Side-chain changes in a minibinder against a Myxococcaceae phage protein

The target is a phage protein from Myxococcaceae, or possibly one domain of it: MSLKDRLSKSKHKLIEQVTIDGERINLCRPTNPERLAVLDAAREAGEIGEDNKPLTNEGGLRLIARVVAAVAYDPETGERVFNPTDSADIETVYRAPWLEDVSKPAIAALHPNLEEVRGNS

The starting design is a minibinder of 75 residues: MSEEEALEEVEWLIDFFESQLELSKKEGAENIKVIENFAYSILDYIEEAFPKDGERTKRLRKRLEKLLAEVRELQ

The site on the target includes a loop carrying Asn52, Lys53 and Pro54, a helical stretch from Asn57 to Ile64, and another from Glu100 to Leu110 that leads into a loop at His111 and Pro112. The binder's first helix lies mainly against the region around target Pro54, while its second runs from target Glu100 past Pro112. Nothing here is measured in the laboratory: structures and binding effects alike are computed predictions.

A script chooses the changes, and each step applies them to the running best, initially the starting design.

1. What does Leu23→Pro do in the first helix, where the leucine rests against target Pro54, Thr56 and Asn57? The variant is a far poorer predicted binder and is dropped. It cannot be placed reliably on the target. Proline lacks the backbone NH that a helix uses for hydrogen bonding, so it probably distorts the helix as well as removing the leucine's contacts.

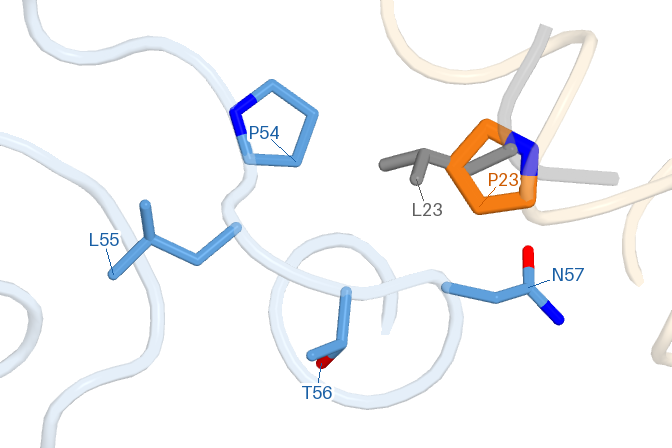
Leu23→Pro is overlaid on the earlier pose near target Pro54, Thr56 and Asn57, with the old side chain gray, the new one orange and target residues blue. The close-ups each come from a single predicted structure, whose polar contacts are dashed; a bond that most other predictions lack is treated as absent in the text.

2. What follows from Glu9→Ser + Phe17→Trp + Leu23→Ser + Asn31→Gln? On the target, the glutamate touches Pro112, the phenylalanine Ile64 and the leucine the Pro54 region, while the asparagine hydrogen-bonds to Asn57. The calculation strongly disfavors the set, and again no trustworthy complex emerges. Losing Leu23 is a suspect, but any of the changes could be responsible.

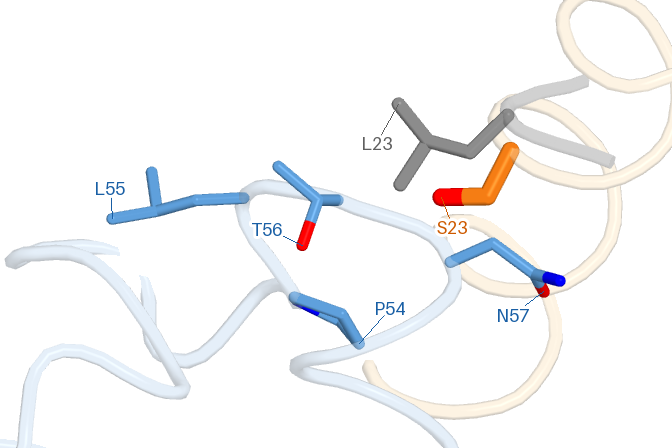
Leu23→Ser is shown beside target Pro54, Thr56 and Asn57.

3. How does Ile42→Thr fare in the second helix, where the isoleucine leans on target His111? It brings a predicted gain and is carried forward. Thr42 hydrogen-bonds to His111, suggesting that a small side chain with a hydroxyl suits this polar ring better than hydrocarbon alone.

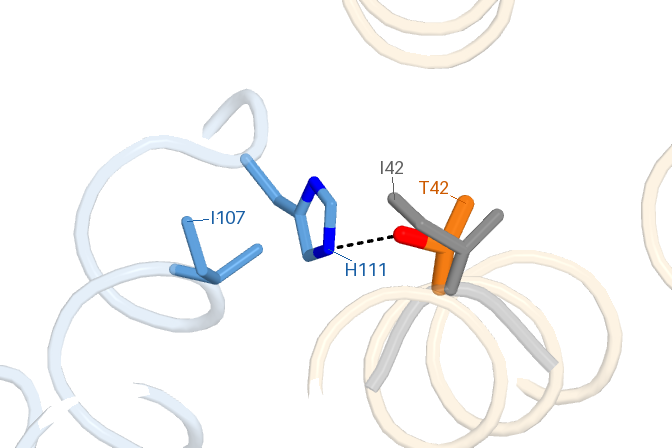
Ile42→Thr is shown with target Ile107 and His111.

4. Binder Trp12 lies against target Asn52, and binder Leu13 grazes target Leu110 and His111. What does Trp12→Tyr + Leu13→Phe do? Predicted binding is about the same, so the running best stays. The tyrosine hydrogen-bonds to Asn52 and the phenylalanine settles against Leu110 and His111, but these added contacts yield no clear benefit.

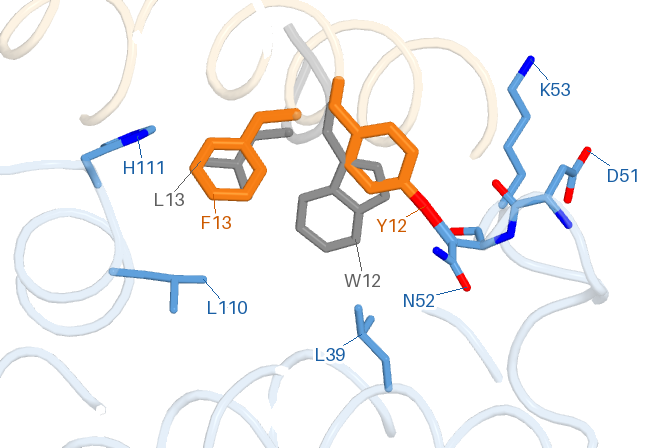
Trp12→Tyr + Leu13→Phe is shown with target Leu39, Asn52, Leu110 and His111.

5. What comes of Glu9→Phe + Asn31→Gly? In the running best, the glutamate forms a salt bridge with target Arg35 and touches Pro112; the asparagine, in the loop between the helices, bonds to target Asn57 and touches Leu61. The variant is a better predicted binder, and both changes are kept. Phe9 covers target Leu110 and Pro112, Gly31 makes little contact, and the backbone of binder Glu30 now bonds to target Asn57. Nonpolar burial, a more adaptable loop or both may explain the gain.

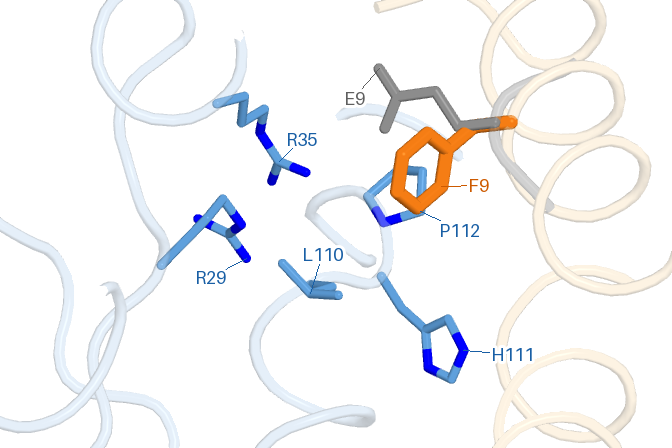
Glu9→Phe is shown among target Arg35, Leu110 and Pro112.

6. Does Ser19→Ala matter, given that this first-helix serine sits against target Lys53 and Pro54? The calculation has no clear preference, and serine stays. Alanine keeps the same neighbors, so the hydroxyl seems dispensable. Elsewhere, binder Glu48 loses a salt bridge to target Arg118.

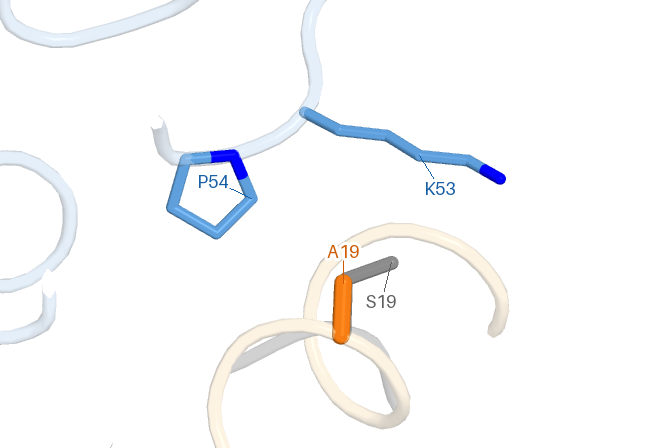
Ser19→Ala is shown next to target Lys53 and Pro54.

7. First-helix Gln20 lies on target Pro54 and Gly60 and hydrogen-bonds to both the backbone and side chain of Asn57. What happens with Gln20→Asn? Predicted binding holds level, and glutamine remains. The shorter amide still reaches Pro54 and bonds to Asn57, which may be enough, although binder Ser24 loses its own bond to that residue.

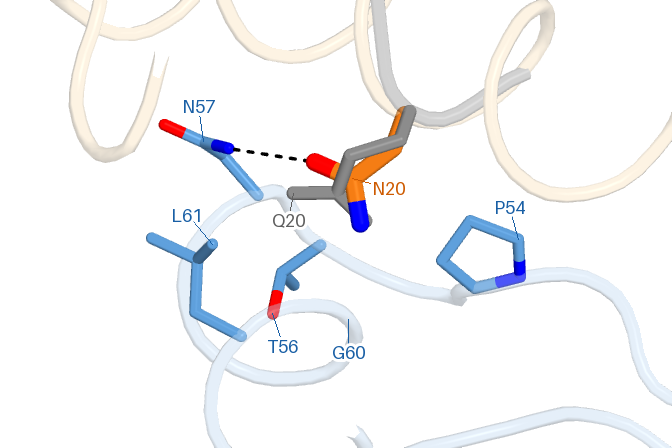
Gln20→Asn is shown with target Pro54, Asn57 and Gly60.

8. What about Gln20→Asp + Phe38→Leu, which replaces that glutamine and a second-helix ring resting on target Ile107? This is a predicted loss. Leu38 reaches target Ile64, Ser103 and Ile107, but Asp20 retains only Pro54, and neither it nor binder Ser24 bonds to target Asn57. A poorly partnered charge may be costly, though the two changes are not separated.

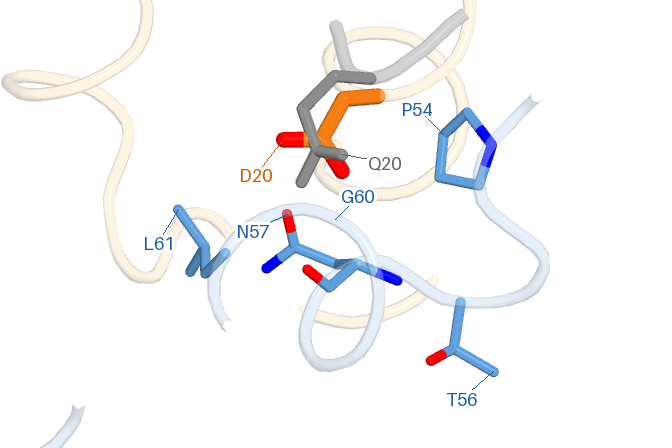
Gln20→Asp is shown near target Pro54, Asn57 and Gly60.

9. How does Gln20→His alone fare against the same target Pro54, Asn57 and Gly60? The calculation disfavors it. Histidine preserves the hydrogen bonds and adds contact with target Leu61, while binder Leu23 slips off target Asn57. The contacts offer no clear explanation; perhaps the rigid ring fits less comfortably than an amide.

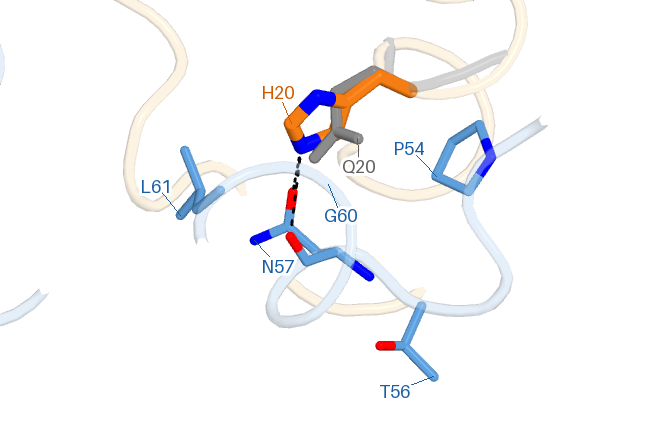
Gln20→His is shown with target Pro54, Asn57, Gly60 and Leu61.

10. What does Ala6→Tyr + Asn37→Thr do? The alanine touches target Pro112, and the second-helix asparagine lies against target Lys104 while bonding to Ser103 and the Glu100 backbone. The predicted loss is large. Thr37 keeps only the Lys104 contact, Tyr6 bonds to target His111 and covers Pro112, and binder Phe9 loses that proline. Missing hydrogen bonds and crowding by tyrosine are both plausible causes.

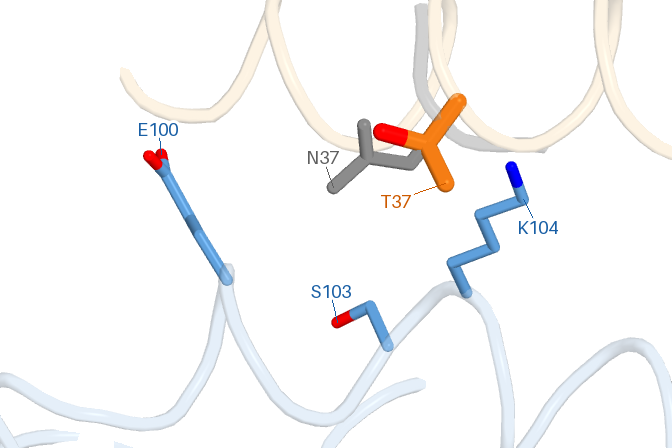
Asn37→Thr is shown with target Glu100, Ser103 and Lys104.

11. What is the effect of Leu13→Lys + Asp44→Ser, where the old residues only skim target His111 and Lys104, respectively? The result is a poorer predicted binder. Ser44 has no lasting contact, and Lys13 bonds to target His111 while binder Thr42 stops doing so. The lysine may compete for the histidine or bring charge into unsuitable surroundings.

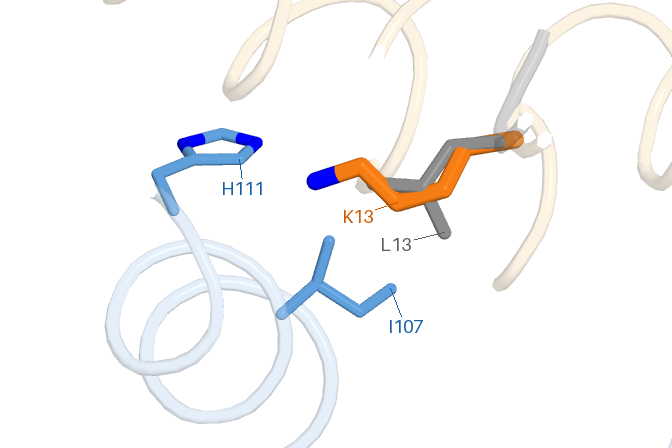
Leu13→Lys is shown beside target Ile107 and His111.

12. How does Phe16→Met + Gly31→Pro + Phe38→Tyr + Tyr40→Ser fare? Phe16 sits on target Pro54, Gly60 and Leu63, Phe38 meets target Ile107, and the other two make only glancing contact. The set is disfavored by the calculation. Tyr38 broadens its contacts and Ser40 bonds to target Lys104, but Met16 misses target Gly60, and binder Ser24 and Glu30 release target Asn57. Removing the ring at position 16 or stiffening the loop could contribute.

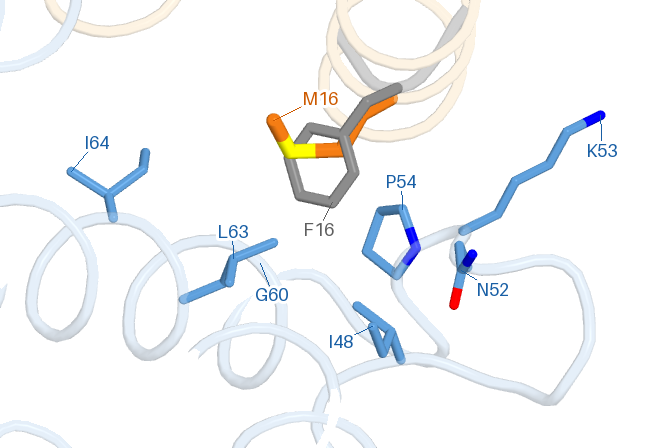
Phe16→Met is shown among target Ile48, Pro54, Gly60 and Leu63.

13. What follows from Trp12→Thr + Ser19→Asn + Glu48→Ile + Ala49→Asp? On the target, the tryptophan touches Leu39 and Asn52, the serine Lys53 and Pro54, and the glutamate Leu114 and Arg118; the alanine brushes the Leu114 region. The prediction scarcely moves, and none is kept. Asn19 retains the serine's neighbors and Asp49 stays peripheral, while Thr12 and Ile48 lose steady contact. The lost interactions appear nonessential, unless opposing effects cancel.

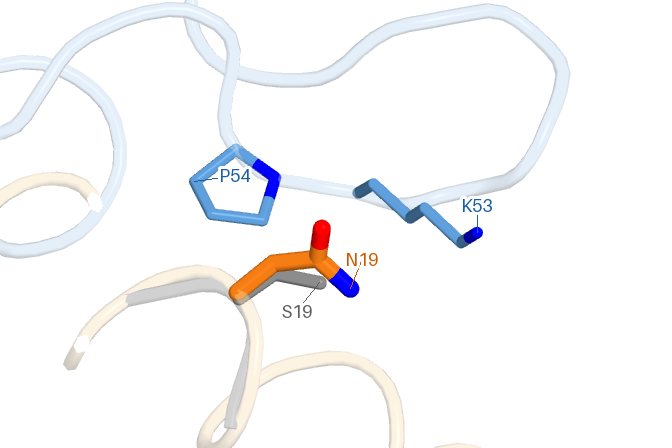
Ser19→Asn is shown with target Lys53 and Pro54.

14. What does Ser19→Ala + Gln20→His + Ser24→Val + Tyr40→Glu do? The first two old residues meet target Pro54, Gln20 and Ser24 bond to target Asn57, and Tyr40 grazes target Lys104. The combination gives a predicted loss. Ala19 and His20 make the same contacts as when tried singly, Val24 only brushes target Asn57, and Glu40 forms a salt bridge with target Lys104. Histidine is the likeliest cause, given step 9.

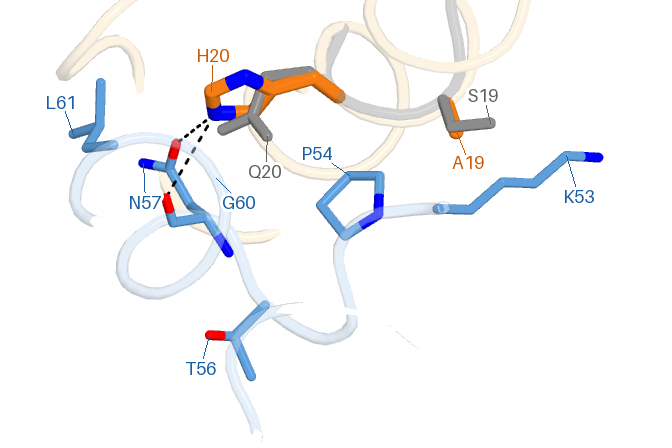
Gln20→His + Ser19→Ala is shown with target Lys53, Pro54 and Asn57.

15. How does Glu3→Leu + Ser24→Val fare, when the glutamate has no stable target contact and the serine bonds to target Asn57? The calculation favors this first-helix pair, and both join the running best. Leu3 reaches target Val117, while Val24 hardly meets target Asn57, and binder Gln20 now bonds only to that residue's backbone. Added nonpolar contact may outweigh the lost hydrogen bonds, but neither change is tested alone.

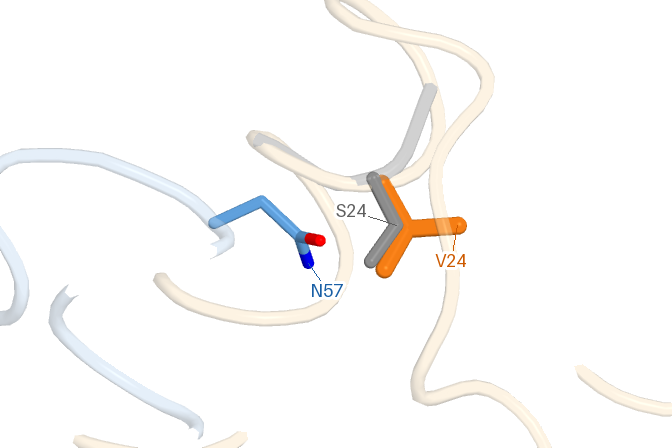
Ser24→Val is shown beside target Asn57.

16. What happens with Leu13→Ala + Glu30→Leu, where the leucine lightly touches target His111 and the glutamate's backbone bonds to target Asn57? The variant is a poorer predicted binder. Leu30 keeps the backbone bond, and Ala13 loses an already faint contact. These small differences do not explain the result; the cost might lie within the binder's own fold.

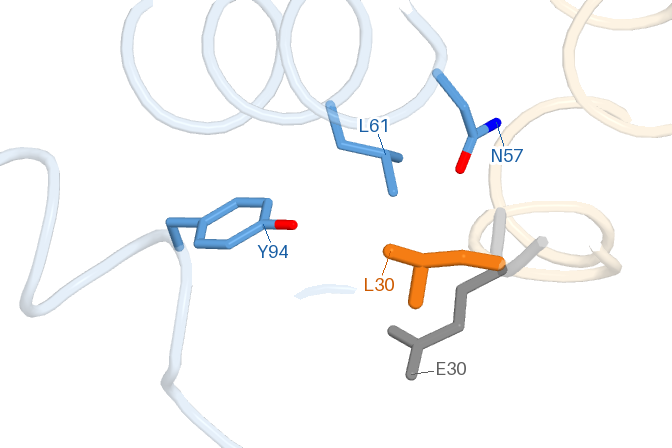
Glu30→Leu is shown with target Asn57, Leu61 and Tyr94.

17. What comes of Gln20→Ile + Thr42→Ala, replacing residues that bond to the target's Asn57 backbone and His111, respectively? It is heavily disfavored by the calculation. Ile20 still lies on target Pro54 and Gly60, and Ala42 only grazes target His111. Neither new side chain can hydrogen-bond, which probably matters, even though binder Ser41 picks up a bond to the histidine.

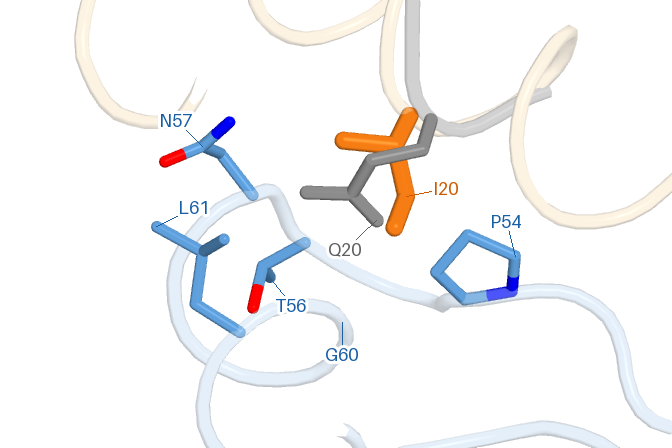
Gln20→Ile is shown near target Pro54, Asn57 and Gly60.

18. What does Ser2→Thr + Glu8→Asp + Ser41→Ala + Ala49→Glu do? Ser2 and Glu8 lack steady contact, Ser41 skims target Lys104, Ile107, Ala108 and His111, and Ala49 brushes the target's Leu114 region. There is a predicted gain, and the set is kept. Ala41 nestles against target Lys104, Ile107 and Ala108, while the other new residues touch little or nothing. Binder Met1 trades a bond to target Glu116 for backbone pairing with Asn113 and Glu115, and binder Ala6 leaves target Pro112 and Val117. Helix-friendly alanine may suit the close fit at position 41, but its share of the gain is unknown.

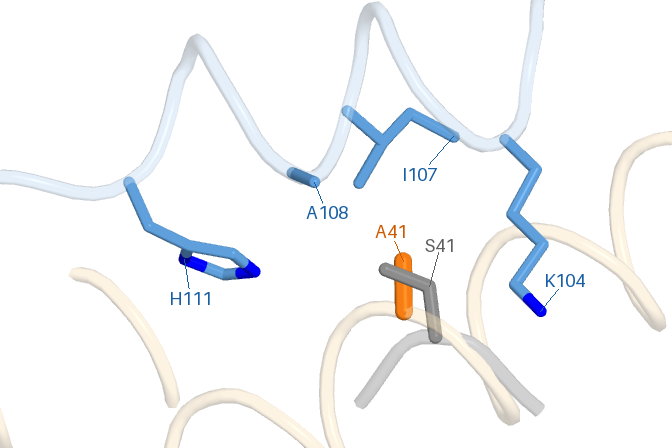
Ser41→Ala is shown with target Lys104, Ile107, Ala108 and His111.

The best design overall combines steps 3, 5, 15 and 18 and is a far better predicted binder than the start, with a confidently modelled interface: MTLEEALDFVEWLIDFFESQLELVKKEGAEGIKVIENFAYATLDYIEEEFPKDGERTKRLRKRLEKLLAEVRELQ

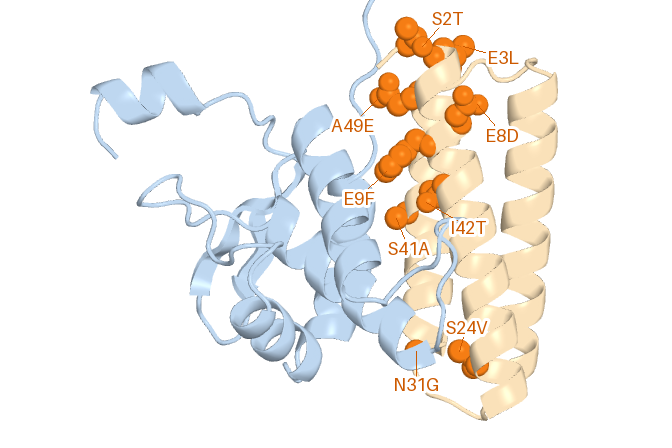
The final complex has the target in pale blue and the binder in pale orange, with side chains that differ from the start as orange spheres.

The predictions favor a largely nonpolar first-helix face, with binder Phe9 on target Leu110 and Pro112, binder Leu13 beside Leu110, and binder Phe16 and Leu23 around target Pro54. They prefer a neutral amide, glutamine or asparagine, at binder position 20 facing target Asn57. Along the second helix, the favored design pairs binder Asn37 with target Glu100 and Ser103, binder Phe38 and the small Ala41 with target Ile107, and the hydroxyl of binder Thr42 with target His111. Binder Leu3, Val24 and Gly31 also accompany predicted gains, though only Thr42 is shown to help on its own. Positions 12, 19 and 48 appear more tolerant.

The calculation argues against proline at binder position 23 and histidine at 20. Less certainly, since they come with other changes, it also disfavors aspartate or isoleucine at 20, lysine or alanine at 13, tyrosine at 6, and giving up the hydrogen bonds at 37 or 42.